Client: What is the target?

Consultant: ArsR, a regulatory protein from Acidithiobacillus ferrivorans.

Client: I have these sequences, numbered sequentially along each chain.

Target: MNNIYGEPGNIPRVAKVIMAVSHPIRYKMICLIGAGDISLMSLTKAVNSSHSNTSQHLILLKNAGLVVIRRIDNRVYCHIADPRILYILSTINNMFAKK

Starting antibody Fv: VH: QVQLVQSGAEVKKPGSSVKVSCKASGGTFSLDVFSWVRQAPGQGLEWMGWIEVADGGPNYAQKFQGRVIITADESSNTAYMELNSLKSEDTAVYYCAKRSLGGGDGLPFLLGGAFPIWGQGTMVTVSS VL: DIVLTQTPLSLPVSLGDQASISCRSSQSLLENNYYYYLHWYLQKPGQSPKLLIYKFLDRLSGVPDRFSGSGSGTDFTLKISRVEAEDLGVYFCSQSSSTLTYTFGAGTKLELK

Computed backbone of the complex, before any changes:
Amino acid sequence: MNNIYGEPGNIPRVAKVIMAVSHPIRYKMICLIGAGDISLMSLTKAVNSSHSNTSQHLILLKNAGLVVIRRIDNRVYCHIADPRILYILSTINNMFAKK
Amino acid sequence: QVQLVQSGAEVKKPGSSVKVSCKASGGTFSLDVFSWVRQAPGQGLEWMGWIEVADGGPNYAQKFQGRVIITADESSNTAYMELNSLKSEDTAVYYCAKRSLGGGDGLPFLLGGAFPIWGQGTMVTVSS
Amino acid sequence: DIVLTQTPLSLPVSLGDQASISCRSSQSLLENNYYYYLHWYLQKPGQSPKLLIYKFLDRLSGVPDRFSGSGSGTDFTLKISRVEAEDLGVYFCSQSSSTLTYTFGAGTKLELK
């Protein structure tokens, strides 16, 4: 890791990504999506929220570049955009989650 | 603790159908994804399809589209795979496998679609 | 569909040898918002497949550290630093993809010389 602060725009760029995963619902969503491709319907049930609220959170994750959303017929699926985020989540879980 | 127990071996005639069951215990069935994989004698593994229990909509491998029906029953914690219009080349061991979409304290969330839990397999023999 | 090509199909070894098994994907990962995860399974004689390595290089809990995954792009490798008798069997690579598909390689049989 050469320089975490490289170009001047990197601090606000990285901060936006961290903010996108800091919300409890979005953190749970990205962990669930990290288990493999998942439908929006299954994701909604797994986070115990409304379809509308889950969809809004998913769009925030997509706009942060963390997930990709796909439509197949009338179903919506999502997956992790960059698998390296899963290593970061695993590290955070190992450091801070109670065992 | 999490176990998948499949139905027993079956002998079928060509043109008939088979329905294999896969009963899950020790987990949260409603948030599981079940995959069906077969293995012809002396051959490799062949993915047939999967189902998200919460969604109810299966996804099939192209080879099996139109012949396979994959379902899940939350009341019995059982996944099913039905294969129609059987031929001798369908003789194989049929496995169910699962992953969880959630629950637990561990990192299985981060498996990237891998299947850590497998049933014992069900031998289906298609002969006249 | 993605084809996974494993080499070799049969790998004779002596116990204590280093073993290396290759898996090549017909398509590059992360192409046009299209990606795969690559996994490794071991099937011992008379048993169901068992997951060893997921997402390229991550070992499942309980898998010995003599197993390691590596690779990128289209070329992936499973290495066993010192083969033990319990490691014998057929190794399958598999992929899970953003197209909701799952495929297996043909397998590599690790067997004694």

Where is the site?

Consultant: It spans the target's Cys31 to Ala46, including a loop at Gly36 to Ser39, and the strands, loop and helix from Arg70 to Ser90. All structures and binding effects here are computed, reflecting how a structure prediction model judges the interface, and none is measured.

Client: For the first trial, is light-chain N33H an upgrade?

Consultant: No, it's predicted to be a sideways move. Neither asparagine nor histidine keeps a steady target contact at this CDR-L1 position, so the starting design remains the current lead.

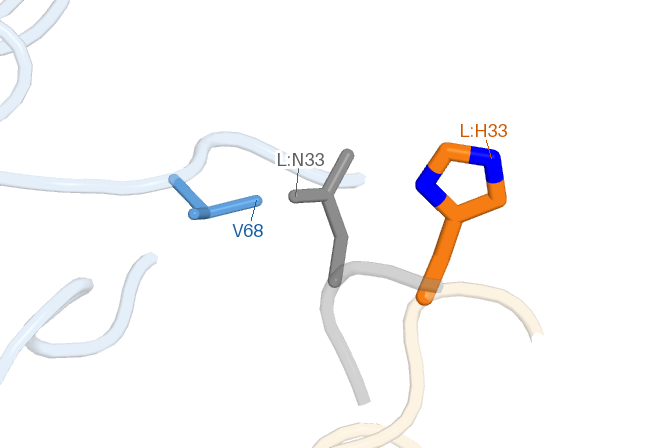
Light-chain N33H near target Val68, with the old side chain gray, the new one orange and target residues blue. Dashes in these pictures mark polar contacts in a single prediction; the discussion ignores those that don't recur across predictions.

Client: How does affinity change with heavy-chain D55I/R99T plus light-chain S98A?

Consultant: Predicted affinity falls sharply, and no reliable pose emerges. In the current lead, heavy-chain Asp55 forms a salt bridge with target Arg75, heavy-chain Arg99 hydrogen-bonds to the backbone of target Ala35 and Asp37, and light-chain Ser98 meets target Arg70 and His79. This trial cannot separate the replacements' effects.

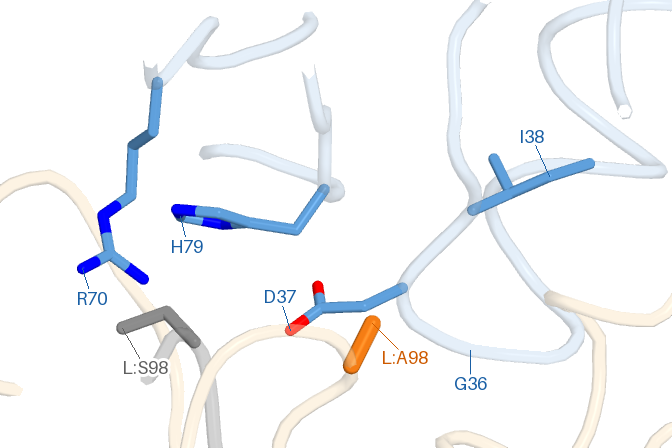
Light-chain S98A, laid onto the earlier pose, with target Asp37, Arg70 and His79.

Client: Any binding penalty from heavy-chain E52A/N59Q/G112H?

Consultant: Yes, a large predicted penalty, again without a dependable pose. Alanine cannot reproduce the hydrogen bonds from heavy-chain Glu52 to target Ser39 and Ser42. Heavy-chain Asn59 only grazes target Tyr77, while Gly112 in CDR-H3 bonds backbone to backbone with target Gly34, where histidine might crowd. Any of these could contribute.

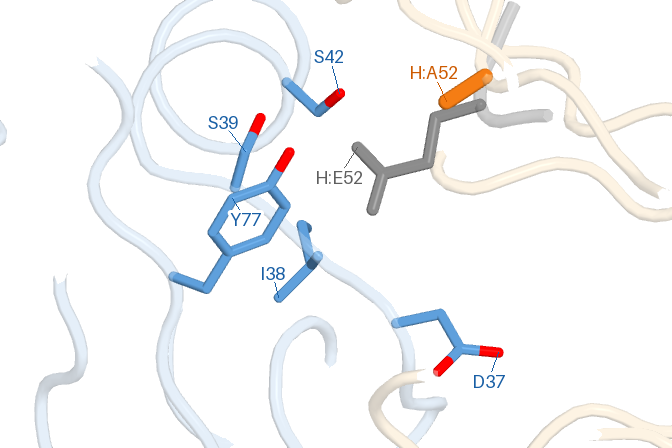
Heavy-chain E52A with target Ile38, Ser39 and Ser42.

Client: Would heavy-chain L31A make the binder better?

Consultant: Probably not; predicted binding looks unchanged. This CDR-H1 leucine rests against target Ala46, and alanine loses that contact, which appears dispensable. The current lead stays.

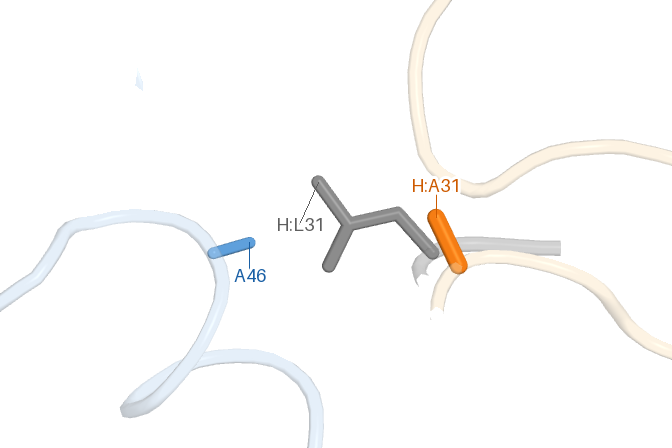
Heavy-chain L31A beside target Ala46.

Client: Is heavy-chain R99Q an upgrade?

Consultant: No, it's a large predicted downgrade, and the model cannot place the binder reliably. This CDR-H3 arginine lies against target Gly36 and hydrogen-bonds to the backbone on either side. Shorter, neutral glutamine probably lacks the reach and charge to do that, as would the earlier threonine.

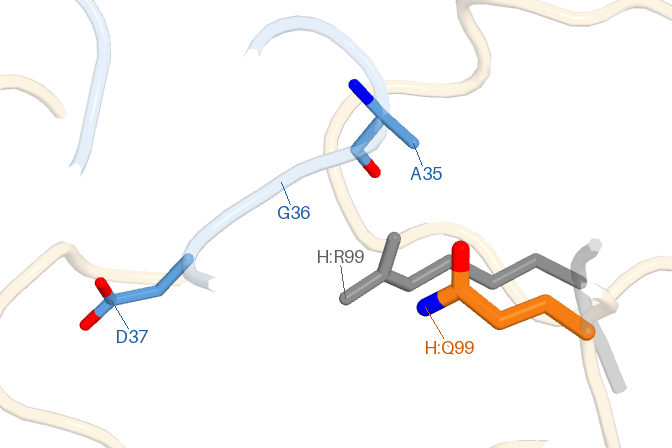
Heavy-chain R99Q with target Ala35, Gly36 and Asp37.

Client: What happens to affinity with heavy-chain A54L/G57E plus light-chain Y35N?

Consultant: Predicted affinity rises, and this becomes the current lead. In CDR-H2, Leu54 keeps alanine's contacts with target Ser42 and Lys45 and also reaches Ala46. Heavy-chain Glu57 keeps glycine's backbone bond to target Arg75 and lays an oppositely charged side chain against it. Light-chain Asn35 gives up tyrosine's contacts with target His79 and Ile80. Fuller CDR-H2 packing may help, but no replacement can be credited alone.

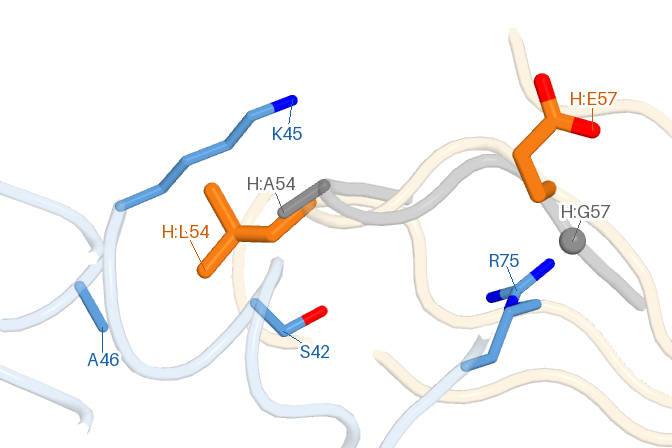
Heavy-chain A54L/G57E with target Ser42, Lys45, Ala46 and Arg75.

Client: Does heavy-chain L110D carry a penalty?

Consultant: None; it's a large predicted bonus, and it joins the current lead. Leucine and aspartate both touch target Leu86, so that contact doesn't explain it. Nearby, heavy-chain Phe109 and Leu111 gain backbone hydrogen bonds with target Ala35 and Gly34 respectively, though some light-chain contacts disappear. Aspartate may favor a CDR-H3 shape that pairs better with the target backbone.

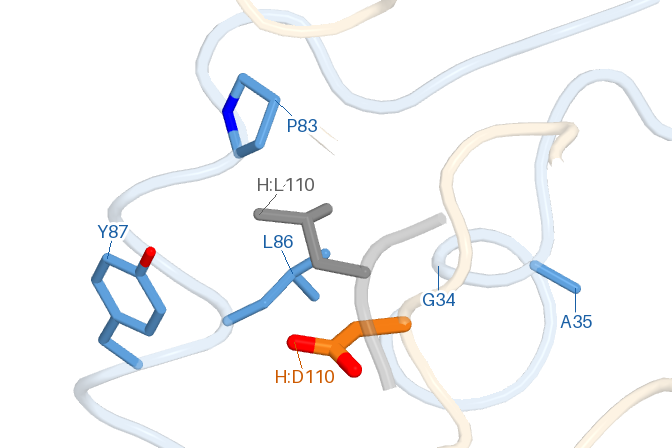
Heavy-chain L110D with target Gly34, Ala35 and Leu86.

Client: Would light-chain N32V improve the binder?

Consultant: Probably not; it looks far worse in the prediction. This CDR-L1 asparagine only brushes target His79, and valine only brushes Asp82. Heavy-chain Gly112 loses its backbone bond with target Ala35, but the contacts leave so large a drop mostly unexplained.

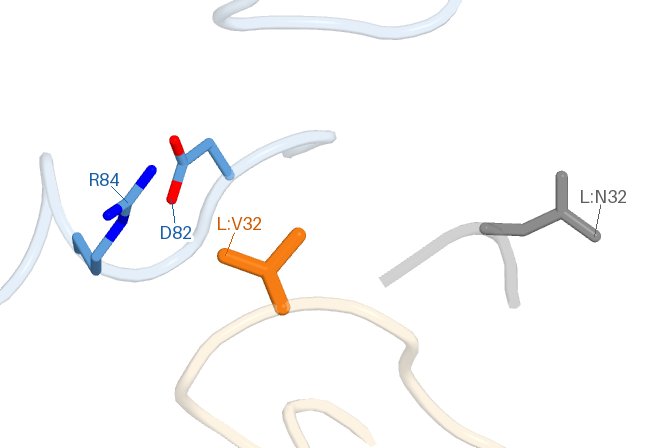
Light-chain N32V, the old binder laid onto the new pose, with target Asp82 and Arg84.

Client: Is heavy-chain L54A/E57G/D110N an upgrade on the current lead?

Consultant: No, it's a steep predicted downgrade. Heavy-chain Ala54 no longer reaches target Ala46, and Gly57 trades side-chain packing against target Arg75 for a backbone bond. Heavy-chain Asn110 still touches target Leu86 but lacks aspartate's charge, and Gly112 loses its bond to target Ala35. Either the CDR-H2 reversions or the lost charge could be responsible.

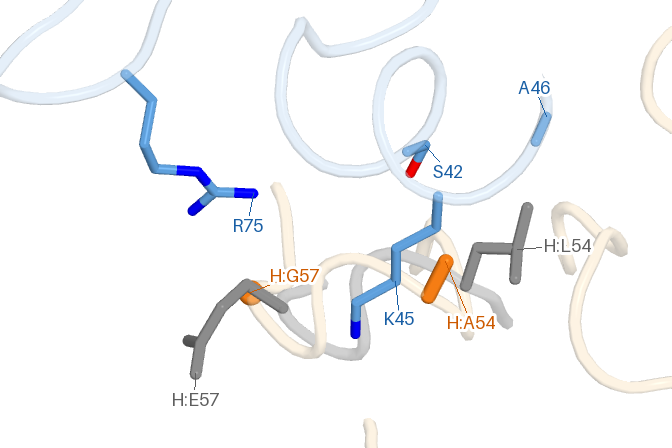
Heavy-chain L54A/E57G with target Ser42, Lys45, Ala46 and Arg75.

Client: Describe the change in affinity from light-chain N33G.

Consultant: Predicted affinity holds steady, so the current lead stays. Light-chain Asn33 now touches target Ala81 and hydrogen-bonds to its backbone, and glycine does neither. Its neighbors may compensate, as light-chain Tyr34 gains a bond to target Arg84 and light-chain Tyr36 to target Ile80.

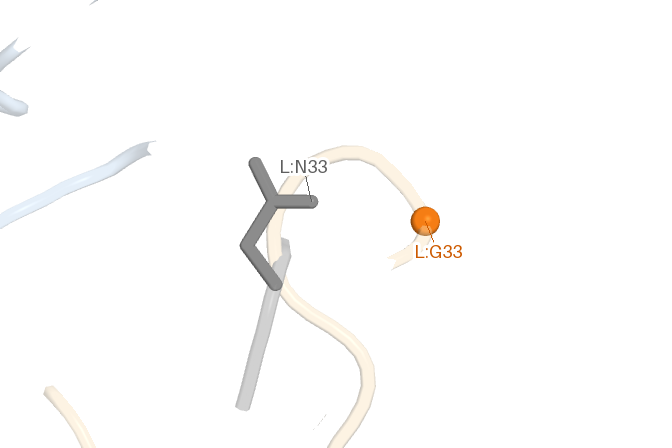
Light-chain N33G, the old binder laid onto the new pose, with no target residue close enough to draw.

Client: Any penalty from heavy-chain P58I/G113A plus light-chain L100G?

Consultant: Yes, a severe predicted one, with no trustworthy pose. Heavy-chain Pro58 has no steady contact, but Gly113 pairs with the backbone of target Ala35, and light-chain Leu100 nestles against target Asp37, Ile72 and Tyr77. Removing that leucine could leave a gap, and replacing proline or glycine could reshape a loop. The cause isn't isolated.

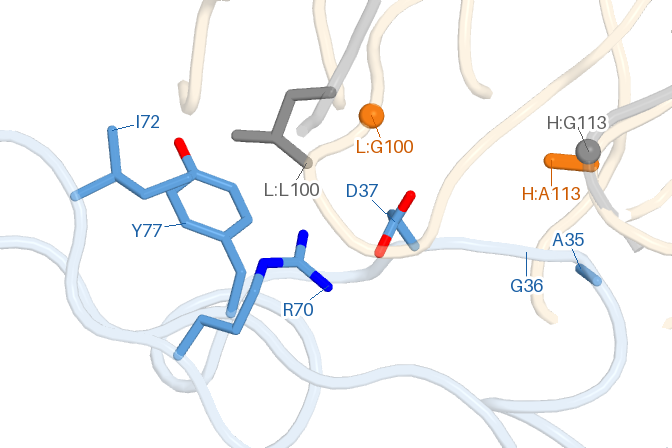
Light-chain L100G and heavy-chain G113A, laid onto the earlier pose, with target Ala35, Asp37, Ile72 and Tyr77.

Client: Would heavy-chain F109P make a better binder?

Consultant: Probably not; predicted binding looks much worse. The phenylalanine covers target Cys31, Leu86 and Ser90, whereas proline keeps only the backbone bond with Ala35. Heavy-chain Leu111 and Gly112 also lose their bonds to target Gly34. The ring likely both fills a largely hydrophobic patch and steadies CDR-H3.

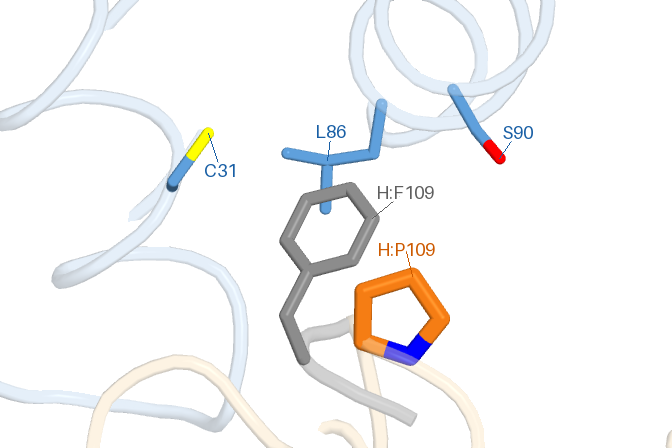
Heavy-chain F109P with target Cys31, Leu86 and Ser90.

Client: Is heavy-chain L111I plus light-chain S98V/L100Y an upgrade?

Consultant: No, it's a major predicted downgrade. Heavy-chain Ile111 touches target Ala35 but loses leucine's backbone bond with Gly34. In CDR-L3, Val98 keeps serine's backbone bond to target Arg70 without its packing, and Tyr100 meets the same target residues as leucine. Branching near the backbone or extra bulk may disturb the fit, but the blame can't be assigned.

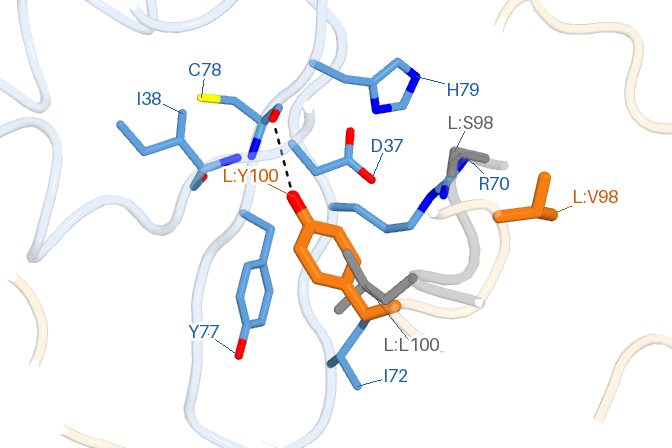
Light-chain S98V/L100Y with target Asp37, Arg70, Ile72 and Tyr77.

Client: How does affinity respond to heavy-chain L101F?

Consultant: Predicted affinity falls. Both side chains sit against target Ile38, so the larger ring gains no new partner, and light-chain Ser98 loses its backbone bond to target Arg70. The extra bulk may nudge the binder out of position.

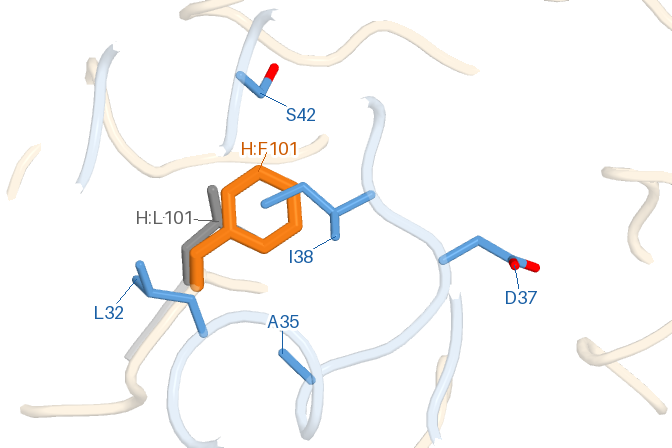
Heavy-chain L101F with target Leu32, Ala35 and Ile38.

Client: Is there a penalty for heavy-chain G102I?

Consultant: Yes, the model predicts one. Glycine skims target Cys31 and Leu32, while isoleucine skims only Leu32, and heavy-chain Arg99 shifts its packing from target Ala35 to Gly36. A branched side chain may restrict CDR-H3 while adding no useful packing.

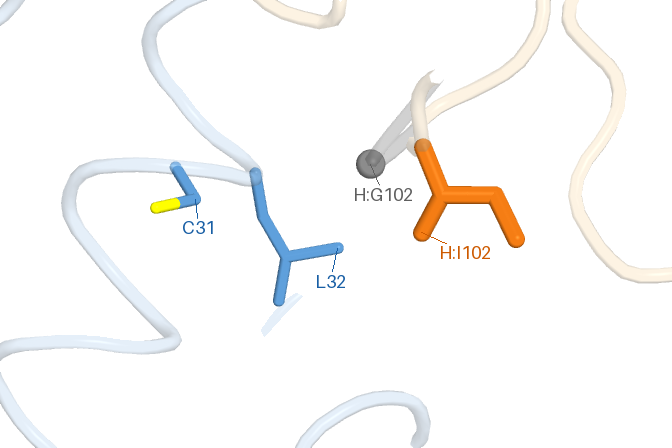
Heavy-chain G102I near target Cys31 and Leu32.

Client: Would heavy-chain G112N make the binder better?

Consultant: Probably not; it looks worse in the model. Asparagine retains glycine's backbone bonds with target Gly34 and Ala35, but its heavy-chain neighbors lose contacts: Phe109 with target Cys31, Asp110 with target Leu86, and Leu111 with target Gly34. This close approach seems to leave little room for a side chain, which would also fit the earlier histidine variant.

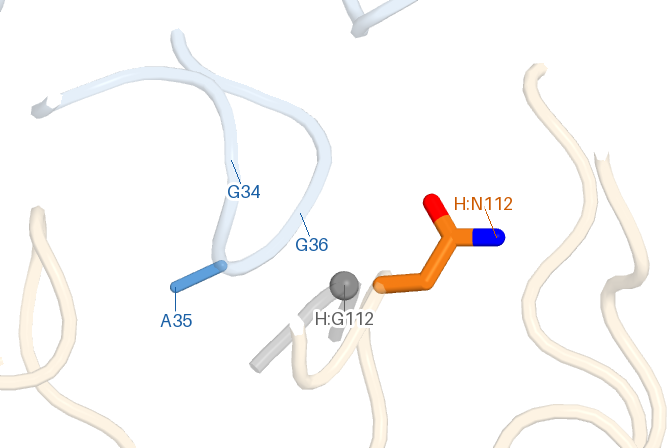
Heavy-chain G112N with target Gly34, Ala35 and Gly36.

Client: Is heavy-chain D55A an upgrade?

Consultant: No, the prediction is a sideways move, so it isn't kept. Alanine loses aspartate's hydrogen bond to target Ser39 but still touches Met41 and bonds to Ser42 through its backbone. The carboxylate appears optional in the current lead.

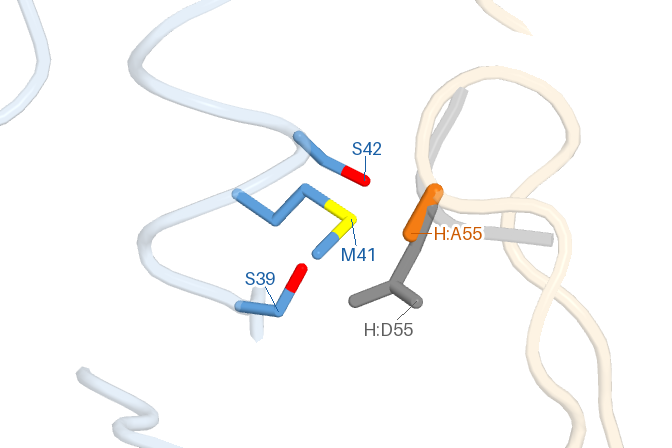
Heavy-chain D55A with target Ser39, Met41 and Ser42.

Client: Which design is best overall?

Consultant: The one carrying heavy-chain A54L/G57E/L110D and light-chain Y35N. Its modelled interface is confident, and it is predicted to bind far better than the start.

Final sequence: VH: QVQLVQSGAEVKKPGSSVKVSCKASGGTFSLDVFSWVRQAPGQGLEWMGWIEVLDGEPNYAQKFQGRVIITADESSNTAYMELNSLKSEDTAVYYCAKRSLGGGDGLPFDLGGAFPIWGQGTMVTVSS VL: DIVLTQTPLSLPVSLGDQASISCRSSQSLLENNYNYYLHWYLQKPGQSPKLLIYKFLDRLSGVPDRFSGSGSGTDFTLKISRVEAEDLGVYFCSQSSSTLTYTFGAGTKLELK

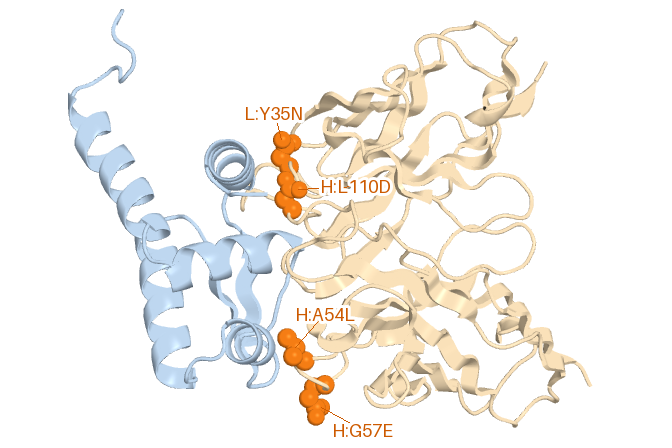
The whole final complex, with the target pale blue, the binder pale orange and side chains that differ from the start as orange spheres.

Client: What does this target want from a binder?

Consultant: The predictions favor a CDR-H3 that pairs closely with the backbone of target Gly34 and Ala35. On the heavy chain, that means a long, positive arginine at 99, an aromatic ring at 109 against target Cys31, Leu86 and Ser90, aspartate over leucine at 110, glycine at 102 and 112, and a moderately sized leucine at 101 against target Ile38.

With less certainty, because they change only in groups, they favor heavy-chain Glu52 bonding to target Ser39 and Ser42, Leu54 and Glu57 reaching target Ala46 and Arg75, and Leu111 and Gly113 continuing the backbone pairing. The same caution applies to light-chain Ser98 by target Arg70 and light-chain Leu100 against target Ile72 and Tyr77.

Heavy-chain 31 and 55 tolerate alanine, and light-chain 33 appears permissive. The predictions argue against shortening heavy-chain Arg99, removing the Phe109 ring, adding bulk at heavy-chain 101, 102 or 112, or putting valine at light-chain 32, however slight its direct contact looks.